# Fitting a nanobody to a DUF3876 protein

A tyrosine lies on a strand of the target, a DUF3876 domain-containing protein from Saprospirales. Around it are other tyrosines, glutamates and a loop bearing an arginine and a histidine.

Target sequence: MKTKWSLAFLTVLVLTLTACHDYFDYDDLAFVGAWESNKYYVEVYEDGYGYYQKRHRPGVECEVRIKKRKIVFDWPGGRKAFCIDAPPSIEINTGEVFMILDGRKFYRL

Starting nanobody: QLQLVESGGGLVQAGGSMRLSCAASRNVGFYTMGWHRQAPGKQRELVAKIFEGSTDYADSVKGRFTISRDNTKNTVYLQMNSLKVEDTAVYYCAAEIWRARHEYWGQGTQVTVSS

All structures and effects described here were computed, with each predicted complex judged at its interface, and none was measured. Numbering runs sequentially along each chain and follows no antibody scheme. Each variant was made from the current lead, initially the starting nanobody, which had no reliable placement on the target.

## The CDR3 loop

The first variant combined A100G and H102F, at CDR3 positions with no assignable contacts. Probably, the pair left the binder holding the target less tightly, and it was dropped. Its placement remained uncertain, so no contact could explain the result.

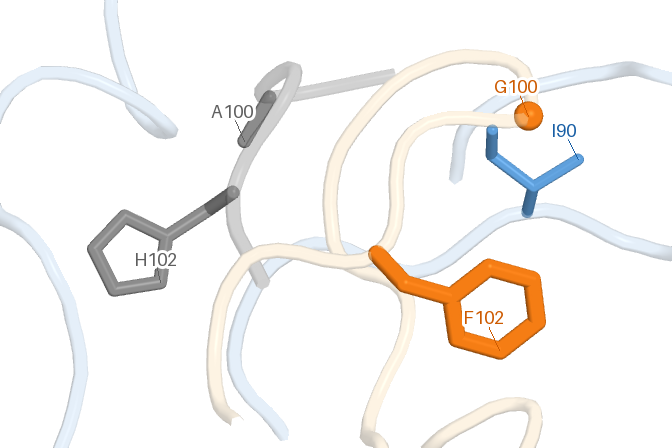
A100G and H102F near target Ile90, with the old binder laid onto the new pose, old side chains in gray, new ones in orange and the target in blue. In every panel, a dashed line is a polar contact in that particular model; the description keeps to bonds found in a majority of the models.

I97H replaced a CDR3 isoleucine whose partners were likewise unknown. Predicted binding went up sharply, and this variant became the current lead. The binder now took a definite position, with its His97 against target Tyr41. A flat, polar ring may suit that tyrosine and its surroundings better than a branched hydrocarbon does.

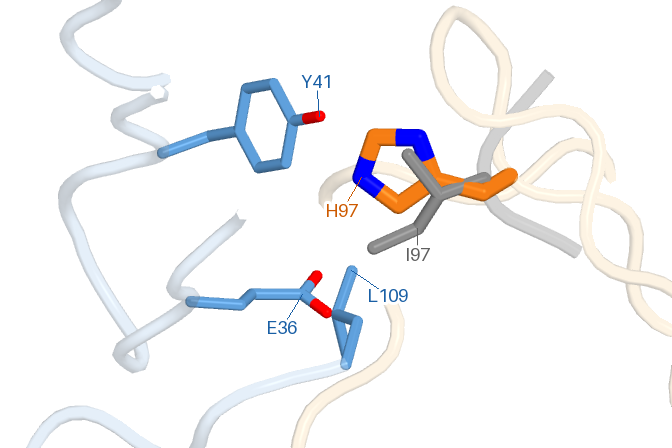
I97H with target Glu36, Tyr41 and Leu109.

## Around the target's Arg55 and His56

F30P and E52D came together. In CDR1, Phe30 had rested against target Glu36, Lys39, Tyr40, Tyr41, Gln53, Lys54 and Arg55, while Glu52 in CDR2 had hydrogen-bonded to target His56. Per the model, the pair probably impaired recognition severely, and it was discarded. The binder could no longer be placed reliably. Losing the broad ring, constraining the backbone with proline or shortening the acid could each have contributed.

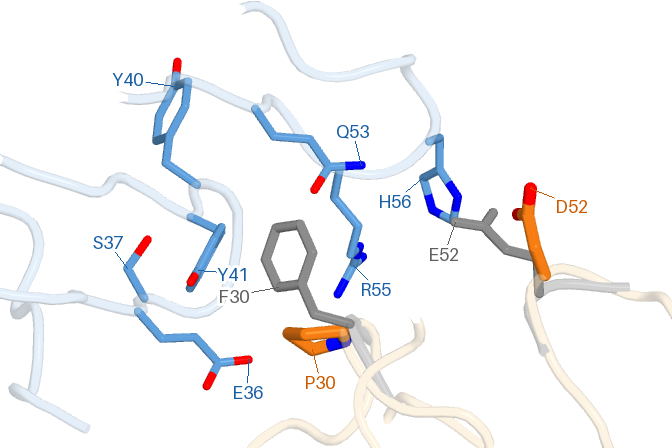
F30P and E52D laid onto the earlier pose, with target residues including Tyr41, Arg55 and His56.

The next variant paired N27D with H102L. Binder Asn27 had touched target Asn38 and hydrogen-bonded to Arg55, and binder His102 had leaned on target Leu109. Computationally, this variant bound more favorably than the current lead and replaced it. Both new side chains kept those partners, with Asp27 now forming a salt bridge to the arginine. Binder Arg99 gained a hydrogen bond to target Tyr45, while binder Trp98 lost its grip on target Tyr51 and Gln53. Charge pairing plausibly helped, though this variant alone could not apportion the credit.

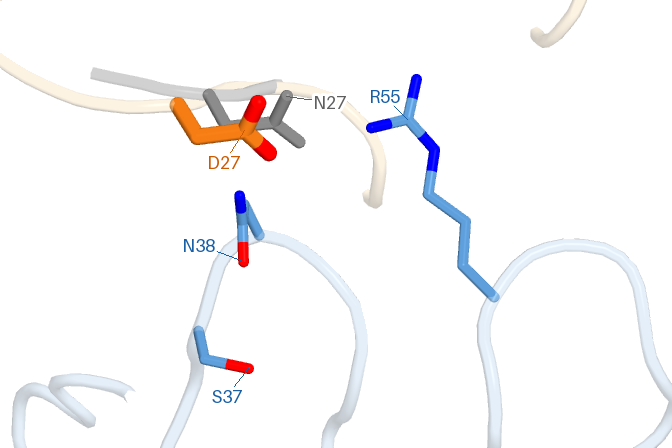
N27D with target Ser37, Asn38 and Arg55.

G29F and W98I changed binder residues that had only grazed the target, Gly29 at Arg55 and Trp98 at Tyr51. With both in place, predicted binding was stronger, and they were carried forward. Binder Phe29 lay against target Arg55 and His56, and binder Glu52 lost its hold on that histidine. The new Ile98 made no lasting contact. Aromatic rings stack well on arginine and histidine, which may explain the gain, but neither substitution was tested alone.

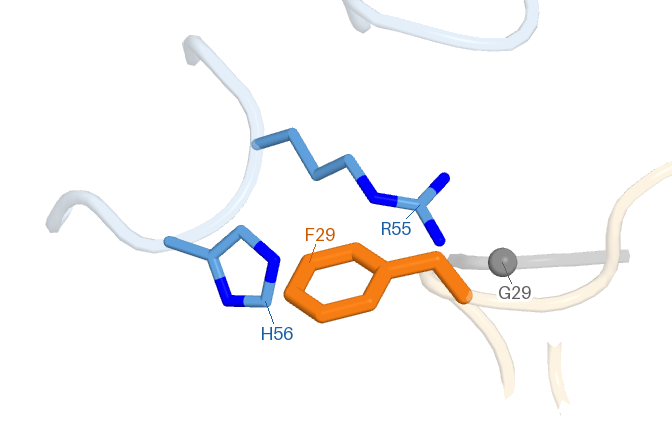
G29F with target Arg55 and His56.

## The flanks of CDR3

L102V shortened the binder leucine that had rested on target Leu109. Probably, it left the binder holding the target more tightly, and the variant became the current lead. Val102 had no steady partner on the target, so the contacts did not explain the improvement.

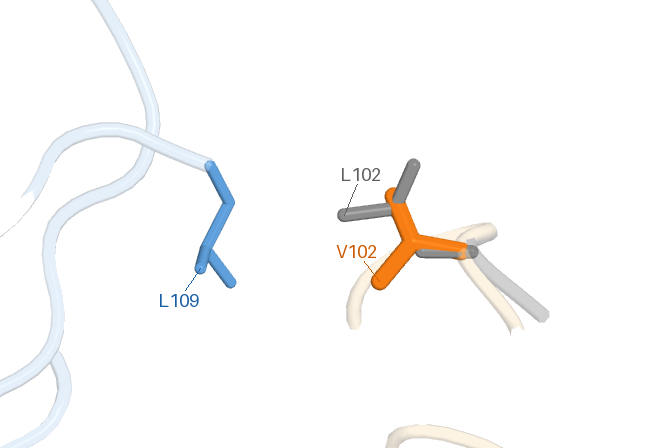
L102V with target Leu109.

I98L and Y104K altered binder Ile98, which had brushed target Gln53, and binder Tyr104, which had brushed target Leu109. Computed binding went down, and neither was kept. Neither new residue engaged the target steadily, and a hydrogen bond that binder His97 made to target Glu36 in the current lead disappeared. The cost may therefore have been indirect, through the shape of the loop.

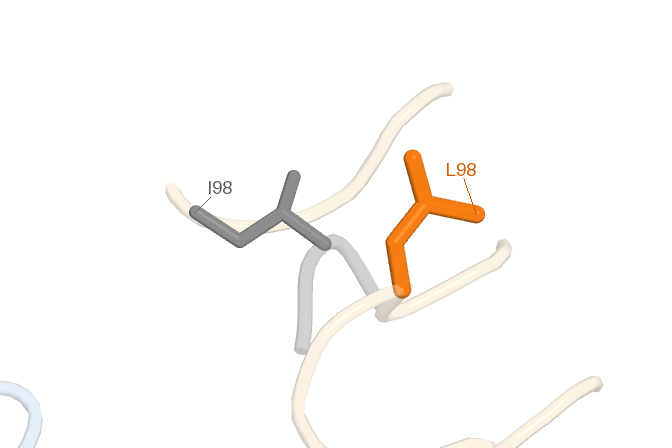
I98L, with the old binder laid onto the new pose and no target residue near enough to draw.

## CDR1 and the target's strands

D27R reversed the charge of binder Asp27, which had touched target Asn38 and paired with Arg55. Per the model, it probably impaired recognition greatly, and the current lead stood. Arg27 still touched the asparagine, but the salt bridge was gone, binder Phe29 shifted from target His56 to Asn38, and binder His97 lost its hydrogen bond. A positive side chain was likely a poor match for the target's arginine.

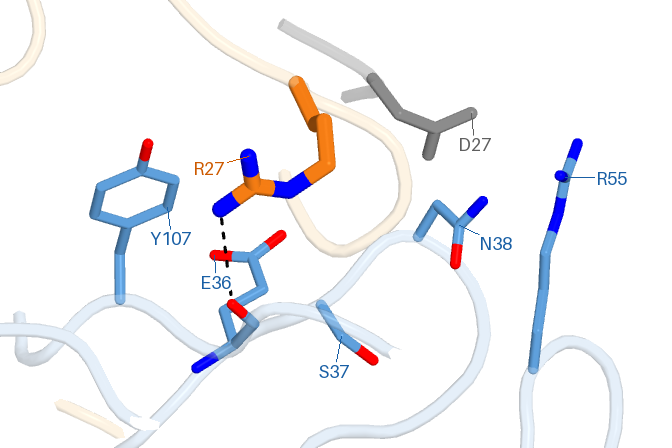
D27R with target residues including Asn38 and Arg55.

F30T removed the binder ring that lay among target Glu36, Lys39, Tyr40, Tyr41, Gln53 and Arg55. Computationally, this variant bound far less favorably than the current lead and was set aside. Thr30 reached only target Tyr41, while binder Phe29 moved onto target Lys39 and Tyr40. Threonine seemed too small to span the site.

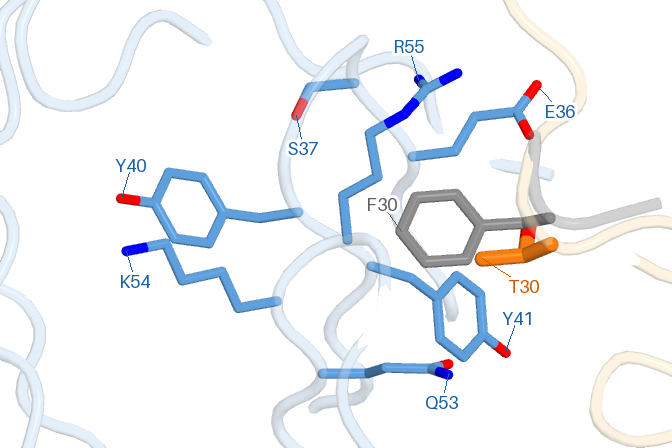
F30T with target residues including Tyr40, Tyr41 and Gln53.

F30H put a different ring in place of the same widely connected phenylalanine. With it in place, modelled binding was much weaker, so Phe30 stayed. His30 retained only target Glu36 and Tyr41, and a new salt bridge from binder Arg99 to target Glu61 did not compensate. Aromatic character alone was apparently insufficient, and phenylalanine's size and hydrophobicity likely mattered too.

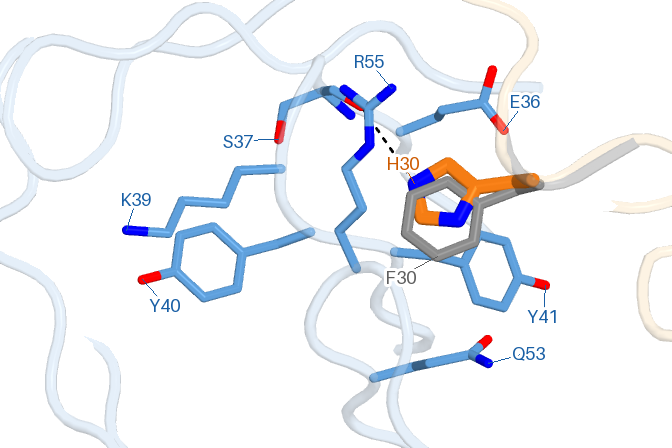
F30H with target residues including Glu36, Tyr40 and Tyr41.

F30A changed that phenylalanine alongside R99I. Binder Arg99 had lain along target Tyr41 and Tyr51, with a salt bridge to Glu43 and a hydrogen bond to Tyr45. Probably, the pair left the binder attached far less tightly, and it was rejected. Ala30 merely grazed target Glu36, while Ile99 kept target Tyr41 and Tyr51 but neither polar link. Both losses could have mattered.

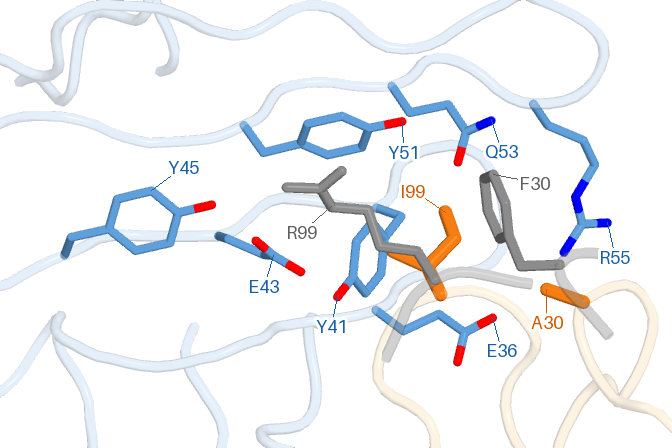
F30A and R99I with target residues including Glu36, Tyr41, Glu43 and Tyr51.

D27S and F30N replaced both the binder's acid at target Arg55 and its ring beside target Tyr41. Predicted binding went down, and the current lead was retained. Ser27 touched target Asn38 without a salt bridge, Asn30 hydrogen-bonded to target Gln53, and binder Phe29 moved onto target Lys39 and Tyr40. The new hydrogen bond may have softened the loss, but the contacts did not fully explain why it was milder than with other replacements at these positions.

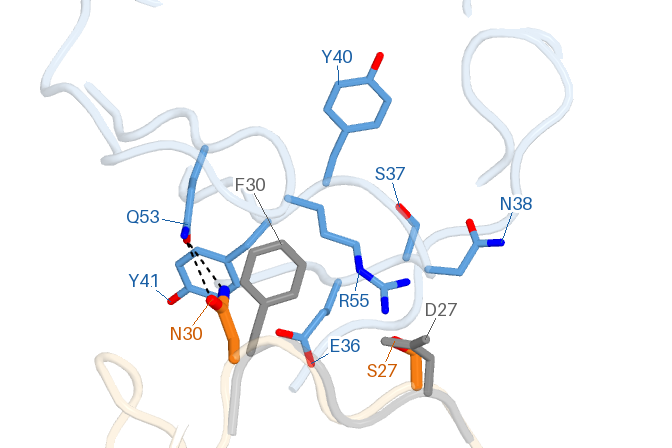
F30N and D27S with target residues including Asn38, Gln53 and Arg55.

## CDR1 and the target's loops

D27N returned the binder aspartate facing target Asn38 and Arg55 to its neutral counterpart. Per the model, this probably impaired recognition severely, so Asp27 stayed. Asn27 kept the asparagine contact but not the salt bridge, and binder His97 again lost its bond to target Glu36. Because the two side chains are nearly identical in shape, the comparison pointed to the negative charge.

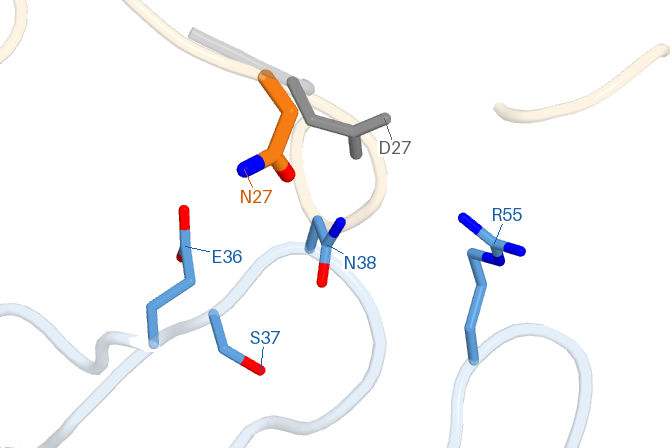
D27N with target Glu36, Ser37, Asn38 and Arg55.

F29G and Y31K removed two binder rings, Phe29 from target Arg55 and His56, and Tyr31 from its hydrogen bond with target Glu36. Computationally, the variant bound far less favorably than the current lead and was dropped. No dependable placement remained. The rings may have helped seat CDR1, although their separate roles were unresolved.

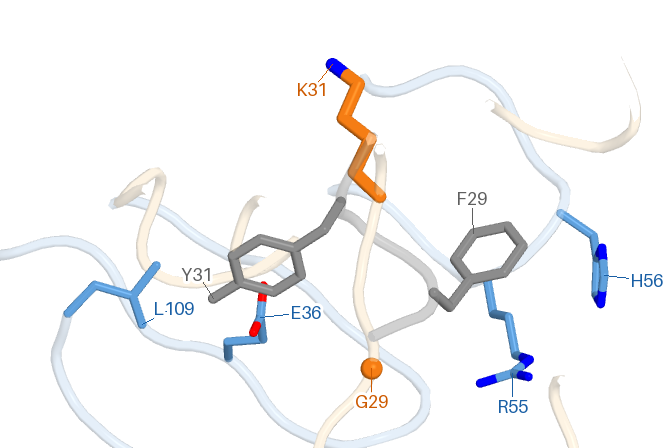
F29G and Y31K laid onto the earlier pose, with target Glu36, Arg55, His56 and Leu109.

D27N was then combined with R99Y, changing the binder residues that had paired with target Arg55 and Glu43, respectively. With both in place, expected binding was much weaker, and neither was adopted. Both salt bridges vanished, although Tyr99 lay against target Tyr41 and Tyr51 and hydrogen-bonded to Gln53. Since D27N alone had been very costly, the tyrosine's own effect remained unclear.

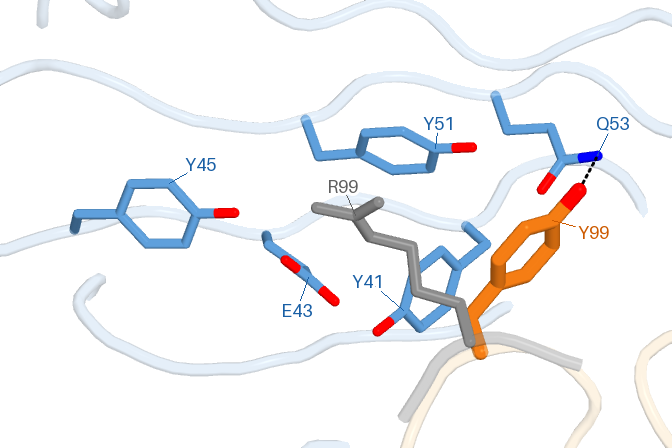
R99Y with target Tyr41, Glu43, Tyr45, Tyr51 and Gln53.

F29R exchanged the binder ring on target Arg55 and His56 for an arginine. Probably, it left the binder holding on far less tightly, and Phe29 was kept. Arg29 crowded its positive charge against target Arg55, which lost its salt bridge to binder Asp27. Repulsion likely compounded the loss of the ring.

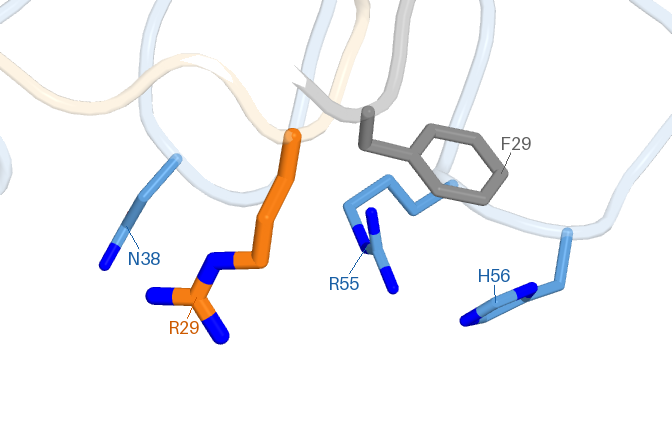
F29R with target Asn38, Arg55 and His56.

F29Q changed the same ring together with R26V. Binder Arg26 had formed a salt bridge with target Glu96 and leaned on Tyr107. Predicted binding went down steeply, and the pair was discarded. Gln29 still touched target Arg55 and His56 and hydrogen-bonded to the latter, but Val26 found no steady partner. The missing salt bridge, the missing ring or both could have been responsible.

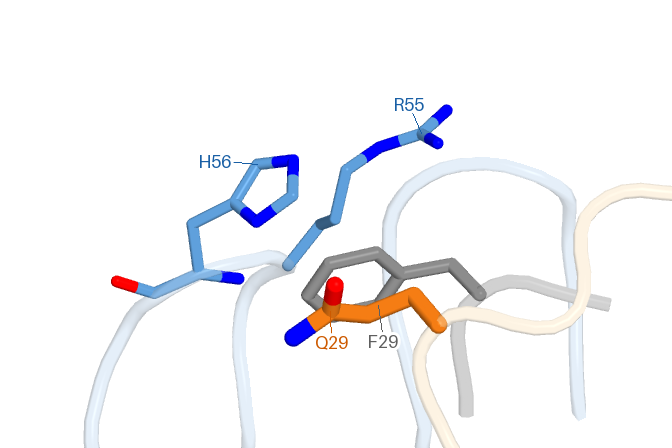
F29Q with target Arg55 and His56.

## The whole interface

The best design overall was the lead established by L102V, which differed from the start by N27D, G29F, I97H, W98I and H102V. It had a confidently modelled interface and was predicted to bind far better than the starting nanobody.

Final sequence: QLQLVESGGGLVQAGGSMRLSCAASRDVFFYTMGWHRQAPGKQRELVAKIFEGSTDYADSVKGRFTISRDNTKNTVYLQMNSLKVEDTAVYYCAAEHIRARVEYWGQGTQVTVSS

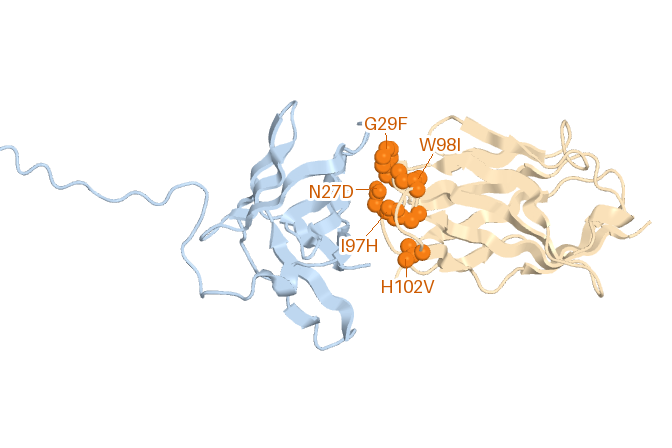
The final complex, with the target in pale blue, the binder in pale orange and side chains that differ from the start as orange spheres.

The predictions favored a CDR1 with phenylalanine at 30 to cover the surface around target Tyr41, aspartate at 27 to pair with target Arg55, and phenylalanine at 29 to lie on that arginine and target His56. In CDR3 they favored histidine at 97, against target Tyr41 and Glu36, and valine over leucine at 102, for unclear reasons.

Binder Arg26, Tyr31 and Arg99 met target Glu96, Glu36 and Glu43, respectively, and seemed worth keeping, although each was changed only alongside another substitution. The predictions argued against smaller or more polar side chains at 30, a neutral residue at 27, and a positive charge at 27 or 29, beside the target's Arg55.